Substitutions in a minibinder against Helicobacter pylori MinC

The target was the probable septum site-determining protein MinC from Helicobacter pylori.

Target sequence: MLKTNQKNVHAFEIEKQEPEAVMEFLEKNHALLQYFLIIFKYDIEPEVKAILRKHQLLFLETNRALNGRHIKTMSLKEETDHPKPNHSKTEPKTTIYERHIRSGEEIYSANHLIFLGNIHNGAKIISEGCVSVYGVCEGAIVCFGECLILKEVKSAQIVFQNQILSLKEVERLLVNKNIKIITKNDDILDIKEVL

Starting binder sequence: STEAERNRARVRGYLRQIQGLDQQMQVKMAKTDSPDLKKQYSLFKKSFDENRQAFENGEYVAELDLQLLVSHAQNVLAQ

Backbone model:
Amino acid sequence: MLKTNQKNVHAFEIEKQEPEAVMEFLEKNHALLQYFLIIFKYDIEPEVKAILRKHQLLFLETNRALNGRHIKTMSLKEETDHPKPNHSKTEPKTTIYERHIRSGEEIYSANHLIFLGNIHNGAKIISEGCVSVYGVCEGAIVCFGECLILKEVKSAQIVFQNQILSLKEVERLLVNKNIKIITKNDDILDIKEVL
Amino acid sequence: STEAERNRARVRGYLRQIQGLDQQMQVKMAKTDSPDLKKQYSLFKKSFDENRQAFENGEYVAELDLQLLVSHAQNVLAQ
């Protein structure tokens, strides 16, 4: 008689990283990791496999996307009050912040970032992807992505694709509350205003 | 800011998030009789306290360790 069961498992996915860092992580955290299936999104080194087997950790290696119950929408991520950070070198995902970013917060992300709230003075946003701010931007923005979208701006600290915006360029952002789209073509900054 | 300052800011943000999750788990632990769930919380708490102490001492804290703590806390709260 054949018995079958459908099981749900908690997975912890690890993108490609230095093997020494992974080995240290596994040695440090093996007790907690007993509660997970560990998914390596790459072929891991034999030394890493040895540690996994030493601690009898459940793991698999796959570069395939796992099917889930994702709603088929644009690549925008489901909102939370506390967006999940991207800990991998995969293609950028989109993180949506539905809250204000407080003074003293520093956000670094490999993802495209969408801020629905305000970026307060003393906050700093650093993204390797595109950044969109629909609240009031008083904080610093460092955007390495292809596109930076701002609405109401009160801060002068904007860096786009390794170019610090000049005083004149910043003044163009400060003049109104219209949506402004910043891009760069052939090393030339372009600012388009949506009327 | 430097890359080290950016890393410390990210780690501080994670620790703040995990502190909030810890508070929620403490409420859940007061309501549960499950020995396994209490064991899971104990493992979480030990690791969280160690990483927080390391951070307060100015030592390097790996983001992957903190990401695991967030995932583990969410699993405990979902049970």

All structures and effects described here were predicted by computation, and none was tested experimentally.

The first design changed binder arginine 16 to asparagine, aspartate 36 to serine and serine 71 to alanine. Arg16 had no stable contact, Asp36 grazed target Tyr35, and Ser71, in helix 3, lay against target Phe12 and Phe36. Here the substitutions kept predicted binding about steady, and the starting sequence remained the parent, the best design so far. The binder shifted and Asn16 reached target Val159. Ala71 kept both phenylalanine contacts, suggesting that the serine hydroxyl was dispensable.

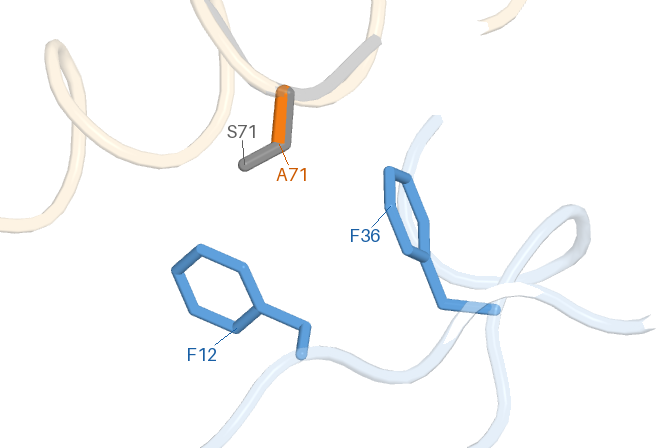
Serine 71 to alanine beside target Phe12 and Phe36, with the old side chain overlaid in gray, the new one in orange and target residues in blue. In every panel, a dashed line is a polar contact in that particular model; the description keeps to bonds found in a majority of the models.

The next design changed aspartate 65 to tryptophan in helix 3, where the aspartate formed a salt bridge with target Lys28 and a hydrogen bond with target Asn29. The predicted effect was strongly unfavorable. The binder could not be placed reliably, perhaps because a bulky indole suited this polar spot poorly.

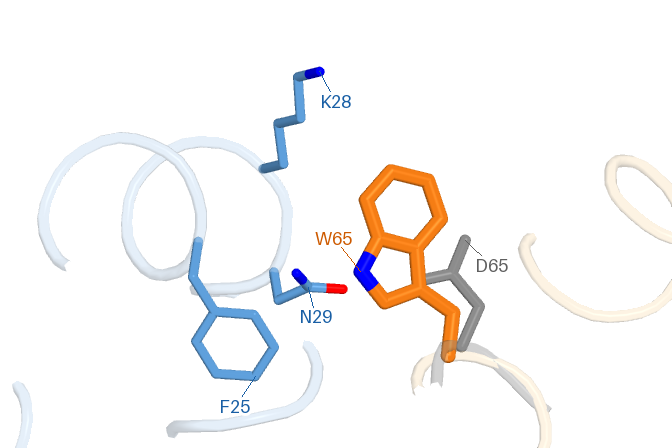
Aspartate 65 to tryptophan, with target Phe25, Lys28 and Asn29.

Arginine 16 to aspartate, at a noncontacting site in helix 1, was paired with aspartate 65 to serine, opposite target Lys28 and Asn29. Swapped into the parent, the pair boosted predicted binding, and this design became the new parent. Asp16 made no stable contact, while Ser65 gave up the salt bridge but kept the hydrogen bond to Asn29. The smaller residue may have let the helix settle differently, since binder Leu64 gained target Ile14 and binder Asn75 left target Phe36.

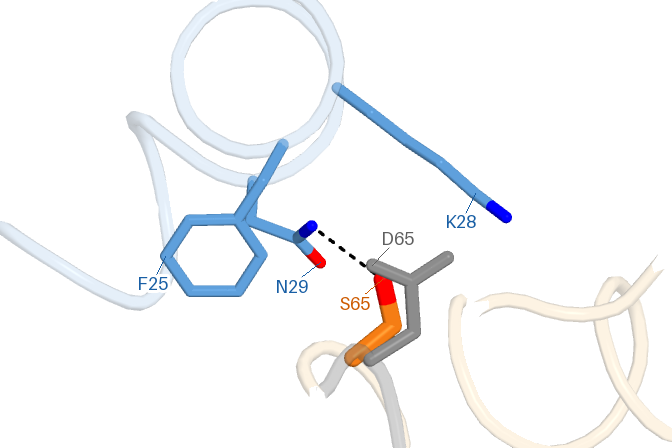
Aspartate 65 to serine, with target Phe25, Lys28 and Asn29.

Asparagine 51 to glutamate, serine 71 to tryptophan and histidine 72 to methionine came next. Asn51, in helix 2, hydrogen-bonded to target Lys28, Ser71 touched target Phe36, and His72 rested on target Leu32, Tyr35 and Phe36. The prediction was a probable wash, and the parent was retained. Glu51 formed a salt bridge with Lys28, Met72 kept the histidine's partners, and Trp71 added target Phe12, Arg69, His70 and Ile71. Contacts lost by binder Leu64 and Gln67 may have offset these gains.

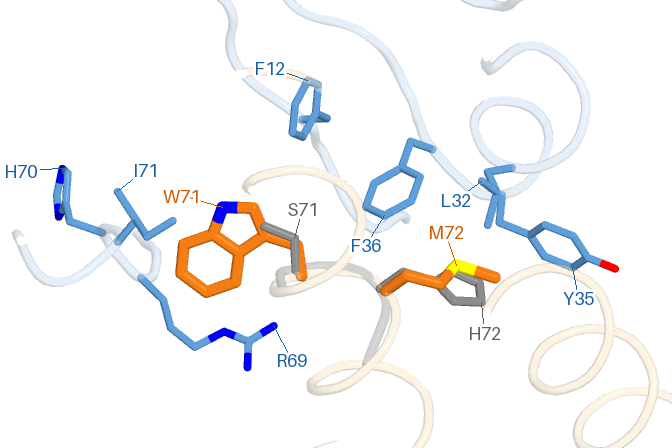
Serine 71 to tryptophan and histidine 72 to methionine, with target Phe12, Leu32, Tyr35, Phe36 and Arg69 to Ile71.

Asparagine 75 to glutamine lengthened a helix 3 side chain that touched and hydrogen-bonded to target His10. Here the substitution left computed binding about level and was not kept. Gln75 still lay against His10 but bonded to the backbone of target Asn8, so one polar contact apparently replaced another.

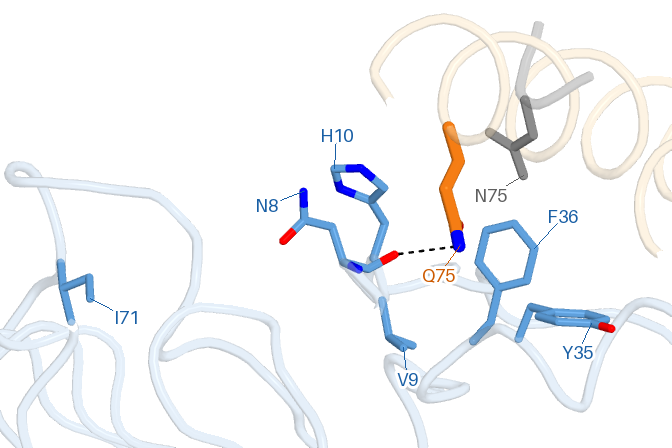
Asparagine 75 to glutamine, with target residues including Asn8, His10 and Phe36.

Leucine 64 to phenylalanine was combined with valine 70 to leucine. Leu64 sat against target Phe12, Ile14 and Phe25, whereas Val70 had no lasting contact. The computed effect was highly unfavorable, and no dependable binding arrangement emerged. A rigid ring may have fitted the hydrophobic patch less well than leucine, although the substitution at 70 could also have contributed.

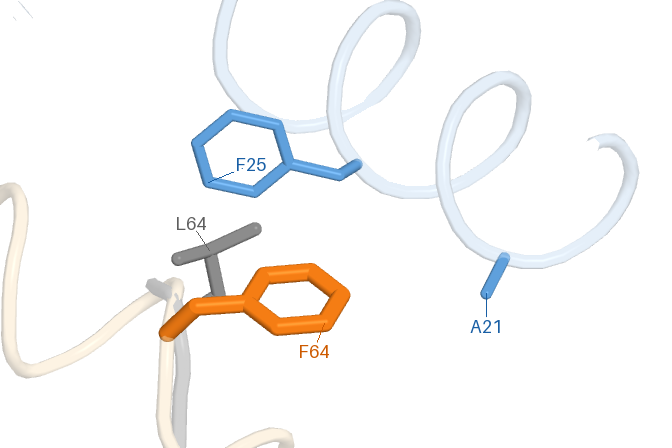
Leucine 64 to phenylalanine, with target Ala21 and Phe25.

Another design changed serine 71 to isoleucine, glutamine 74 to asparagine and asparagine 75 to leucine. Ser71 had contacted target Phe36, Asn75 had bonded to target His10, and Gln74 had no regular partner. Introduced into the parent, these substitutions severely impaired predicted binding. In a shifted pose, Ile71 added target Phe12 and Ile164, Asn74 met target Val142, and Leu75 touched His10 and Phe36. The added packing may not have compensated for the lost His10 hydrogen bond.

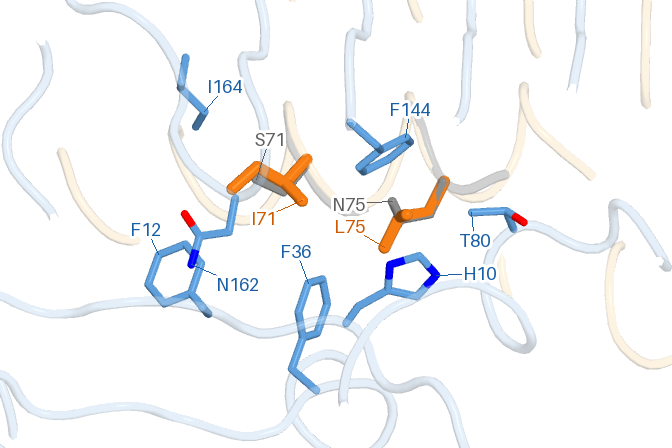
Asparagine 75 to leucine and serine 71 to isoleucine, with target residues including His10, Phe12, Phe36 and Ile164.

Glutamine 74 to threonine and alanine 78 to aspartate altered positions near the binder's C terminus that lacked stable contacts. The prediction was a probable slight impairment. Thr74 reached target Ile71, and Asp78 formed salt bridges with target Arg69 and Lys124. Asp78 also lay near target Glu106, whose like charge may have cancelled the benefit.

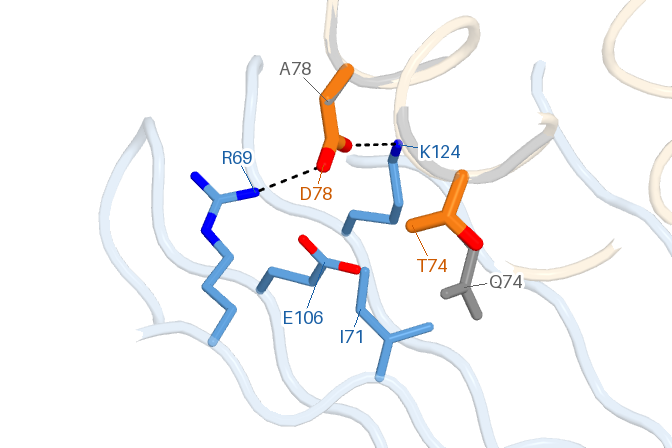
Alanine 78 to aspartate and glutamine 74 to threonine, with target Arg69, Ile71, Glu106 and Lys124.

Leucine 64 to glutamate was tried with histidine 72 to phenylalanine. The leucine had contacted target Phe12, Ile14 and Phe25, and the histidine target Leu32, Tyr35 and Phe36. Here the pair lowered predicted binding. Phe72 preserved the histidine's contacts, while Glu64 hydrogen-bonded to target Gln17 and retained only Phe25 of its hydrophobic partners. A charge on that nonpolar patch was the likelier cause.

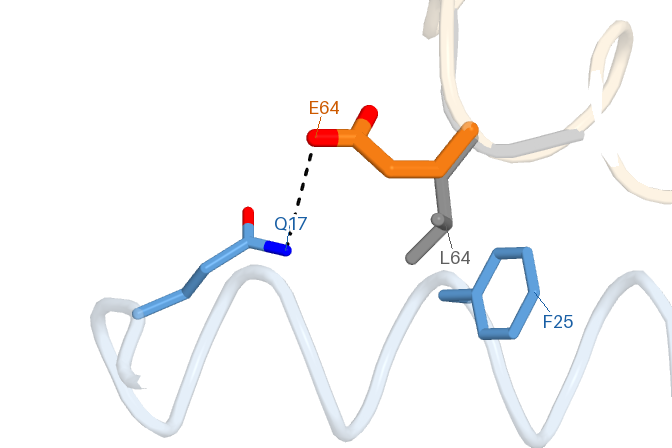
Leucine 64 to glutamate, with target Gln17 and Phe25.

Phenylalanine 44 to methionine replaced a helix 2 residue that only brushed target Leu32. The modelled effect was unfavorable. Met44 made the same marginal contact, and the binder shifted, bringing helix 1 against target Met74, Ser75 and Lys77. These contacts did not explain the loss.

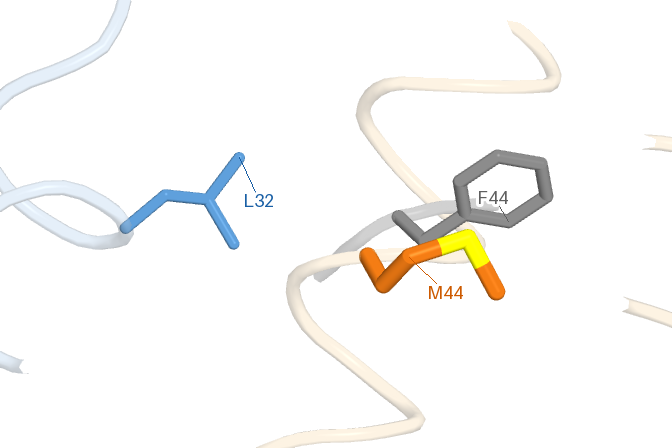
Phenylalanine 44 to methionine, with target Leu32.

Alanine 78 to serine added a hydroxyl at a position with no steady partner. Placed in the parent, it did not appreciably alter predicted binding and was not kept. Ser78 hydrogen-bonded to target Glu106, but such a peripheral bond may have offered little over bonding to water.

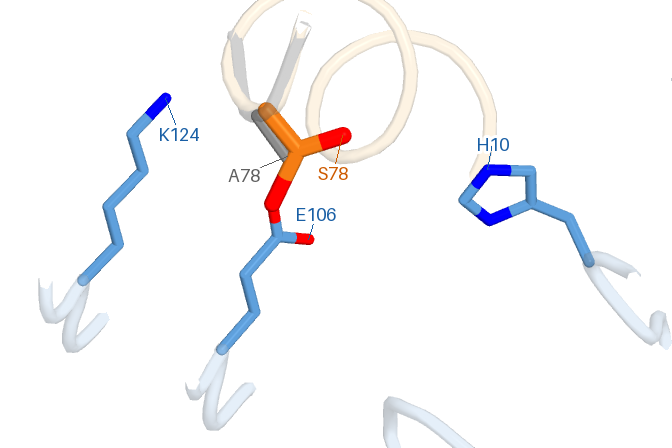
Alanine 78 to serine, with target His10, Glu106 and Lys124.

The next design combined leucine 68 to phenylalanine, asparagine 75 to tyrosine and alanine 78 to arginine. Leu68, midway along helix 3, nestled among target Phe12, Phe25, Asn29, Leu32, Leu33 and Phe36; Asn75 bonded to target His10, and Ala78 was unengaged. The computation indicated a probable large impairment. No trustworthy complex was obtained. Crowding of the leucine's pocket was a plausible cause, but could not be separated from the other substitutions.

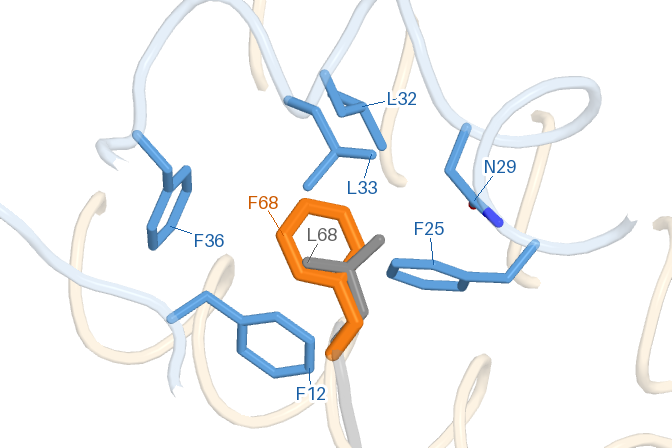
Leucine 68 to phenylalanine, with target Phe12, Phe25, Asn29, Leu32, Leu33 and Phe36.

Glutamine 40 to isoleucine, serine 71 to leucine and asparagine 75 to alanine replaced polar residues that touched target Tyr35, Phe36 and His10, respectively. Here the substitutions sharply lowered predicted binding and left the binder's position uncertain. An alanine side chain cannot hydrogen-bond to His10, which may have accounted for part of the loss.

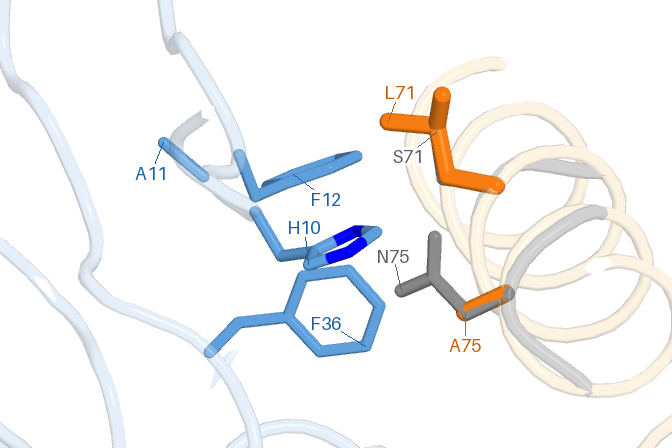
Serine 71 to leucine and asparagine 75 to alanine, with target His10, Ala11, Phe12 and Phe36.

Leucine 68 to tyrosine and asparagine 75 to leucine changed the occupant of the target's hydrophobic pocket and the partner of target His10. The predicted effect was very unfavorable, and the complex was too uncertain to assign contacts. Tyrosine may have been too large for the pocket, and leucine lacked the amide that had bonded to His10.

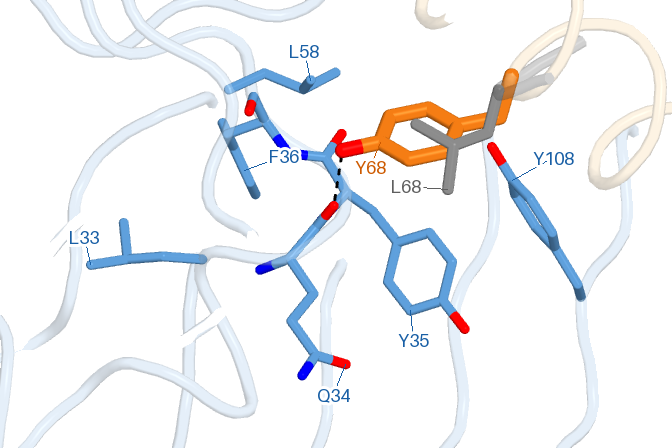
Leucine 68 to tyrosine, with target residues including Leu33, Tyr35 and Phe36.

Serine 65 to aspartate restored the starting residue where serine had hydrogen-bonded to target Asn29. Swapped into the parent, it impaired predicted binding. Asp65 kept that bond and regained the salt bridge with target Lys28, but the pose moved and binder Leu64 lost target Ile14. This reversal suggested that serine had contributed to the earlier gain alongside Asp16, possibly through better packing nearby.

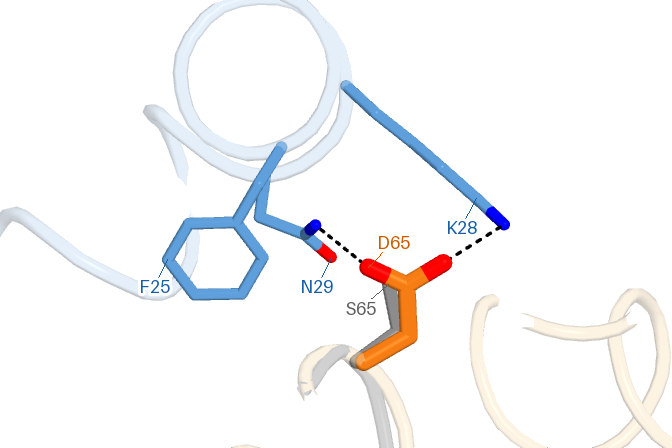
Serine 65 to aspartate, with target Phe25, Lys28 and Asn29.

Histidine 72 to isoleucine changed the residue lying across target Leu32, Tyr35 and Phe36. The prediction was a probable improvement, and this design became the parent. Ile72 touched the same residues in a shifted pose. A fully nonpolar side chain presumably matched this leucine and aromatic surface better than the polar imidazole had.

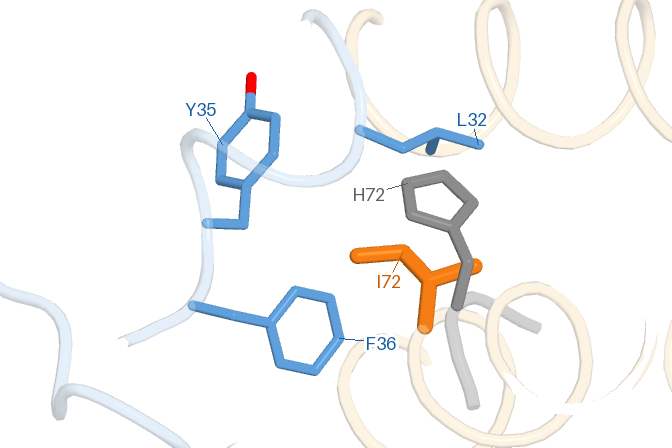
Histidine 72 to isoleucine, with target Leu32, Tyr35 and Phe36.

Glutamine 67 to tyrosine altered a helix 3 residue that leaned on target Phe12. It had essentially no predicted effect and was not carried forward. Tyr67 likewise contacted only Phe12, so the ring seemed to find little additional surface to cover.

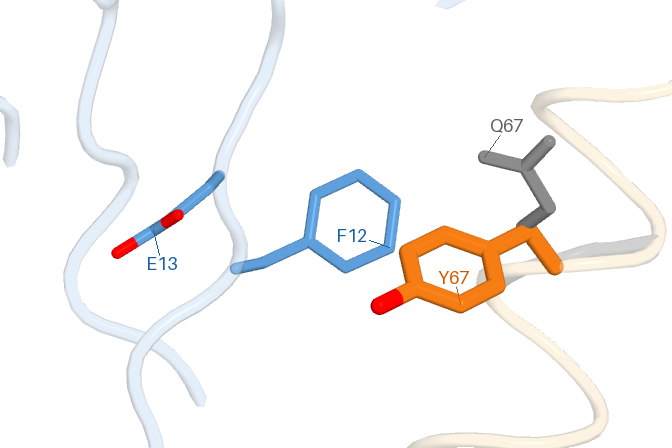
Glutamine 67 to tyrosine, with target Phe12 and Glu13.

Phenylalanine 44 to tryptophan, serine 65 to aspartate and isoleucine 72 to phenylalanine were then made together. Phe44 had grazed target Leu32, Ser65 had bonded to target Asn29, and Ile72 had covered target Leu32, Tyr35 and Phe36. The predicted effect was favorable, and all three were carried forward. Trp44 still only skimmed Leu32, Asp65 recovered the salt bridge with target Lys28, and Phe72 kept the isoleucine's partners, while binder Leu43 lost target Ala31 and Leu32. Aromatic packing at 72 or added bulk at 44 may have helped, but neither was isolated. Since Asp65 alone had been detrimental, its cost was either outweighed or dependent on its neighbors.

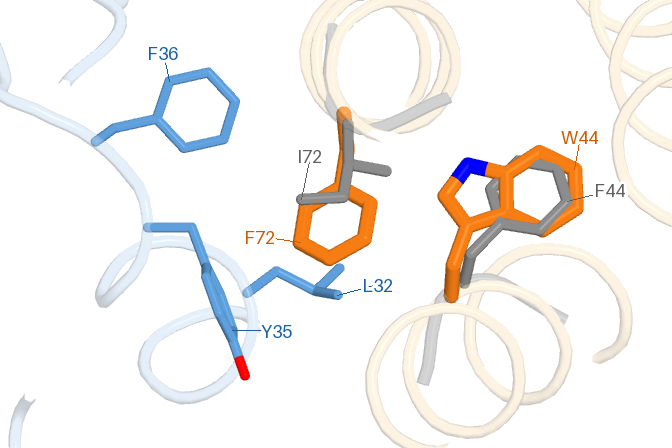
Isoleucine 72 to phenylalanine and phenylalanine 44 to tryptophan, with target Leu32, Tyr35 and Phe36.

That design was the best overall, with a confidently modelled interface and far better predicted binding than the start. Its net substitutions were arginine 16 to aspartate, phenylalanine 44 to tryptophan and histidine 72 to phenylalanine.

Final binder sequence: STEAERNRARVRGYLDQIQGLDQQMQVKMAKTDSPDLKKQYSLWKKSFDENRQAFENGEYVAELDLQLLVSFAQNVLAQ

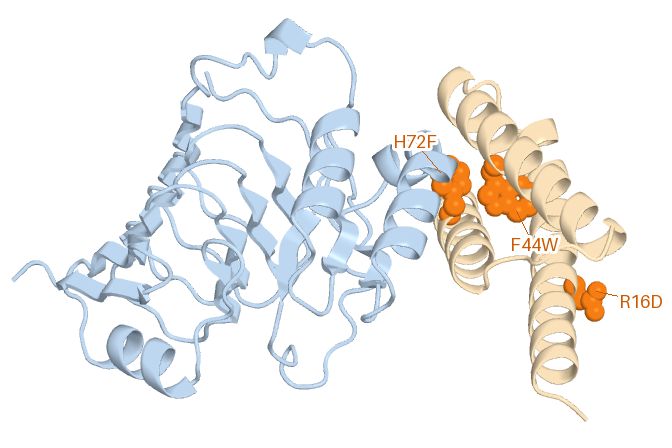
The final complex, with the target in pale blue, the binder in pale orange and side chains that differ from the start as orange spheres.

Overall, the predictions favored a binder whose helix 3 laid hydrophobic residues 64, 68 and 72 against target Phe12, Phe25, Leu32, Tyr35 and Phe36. Leucine was preferred at 64 and 68, although alternatives were tried only in combination, and the leading designs carried isoleucine or phenylalanine at 72. Polar residues flanked this strip: serine or aspartate at 65, depending on context, for target Asn29, and asparagine or glutamine at 75 beside target His10. Helix 2 added Gln40 against target Tyr35 and Asn51 against target Lys28, and an aromatic residue was favored over methionine at 44.

The predictions argued against tryptophan at binder position 65 and against designs with an aromatic ring at 64 or 68, glutamate at 64, or no amide at 75. Designs that added peripheral contacts through 71, 74 or 78 brought no predicted gain, so a good fit on the central hydrophobic patch appeared to matter more than a wider interface.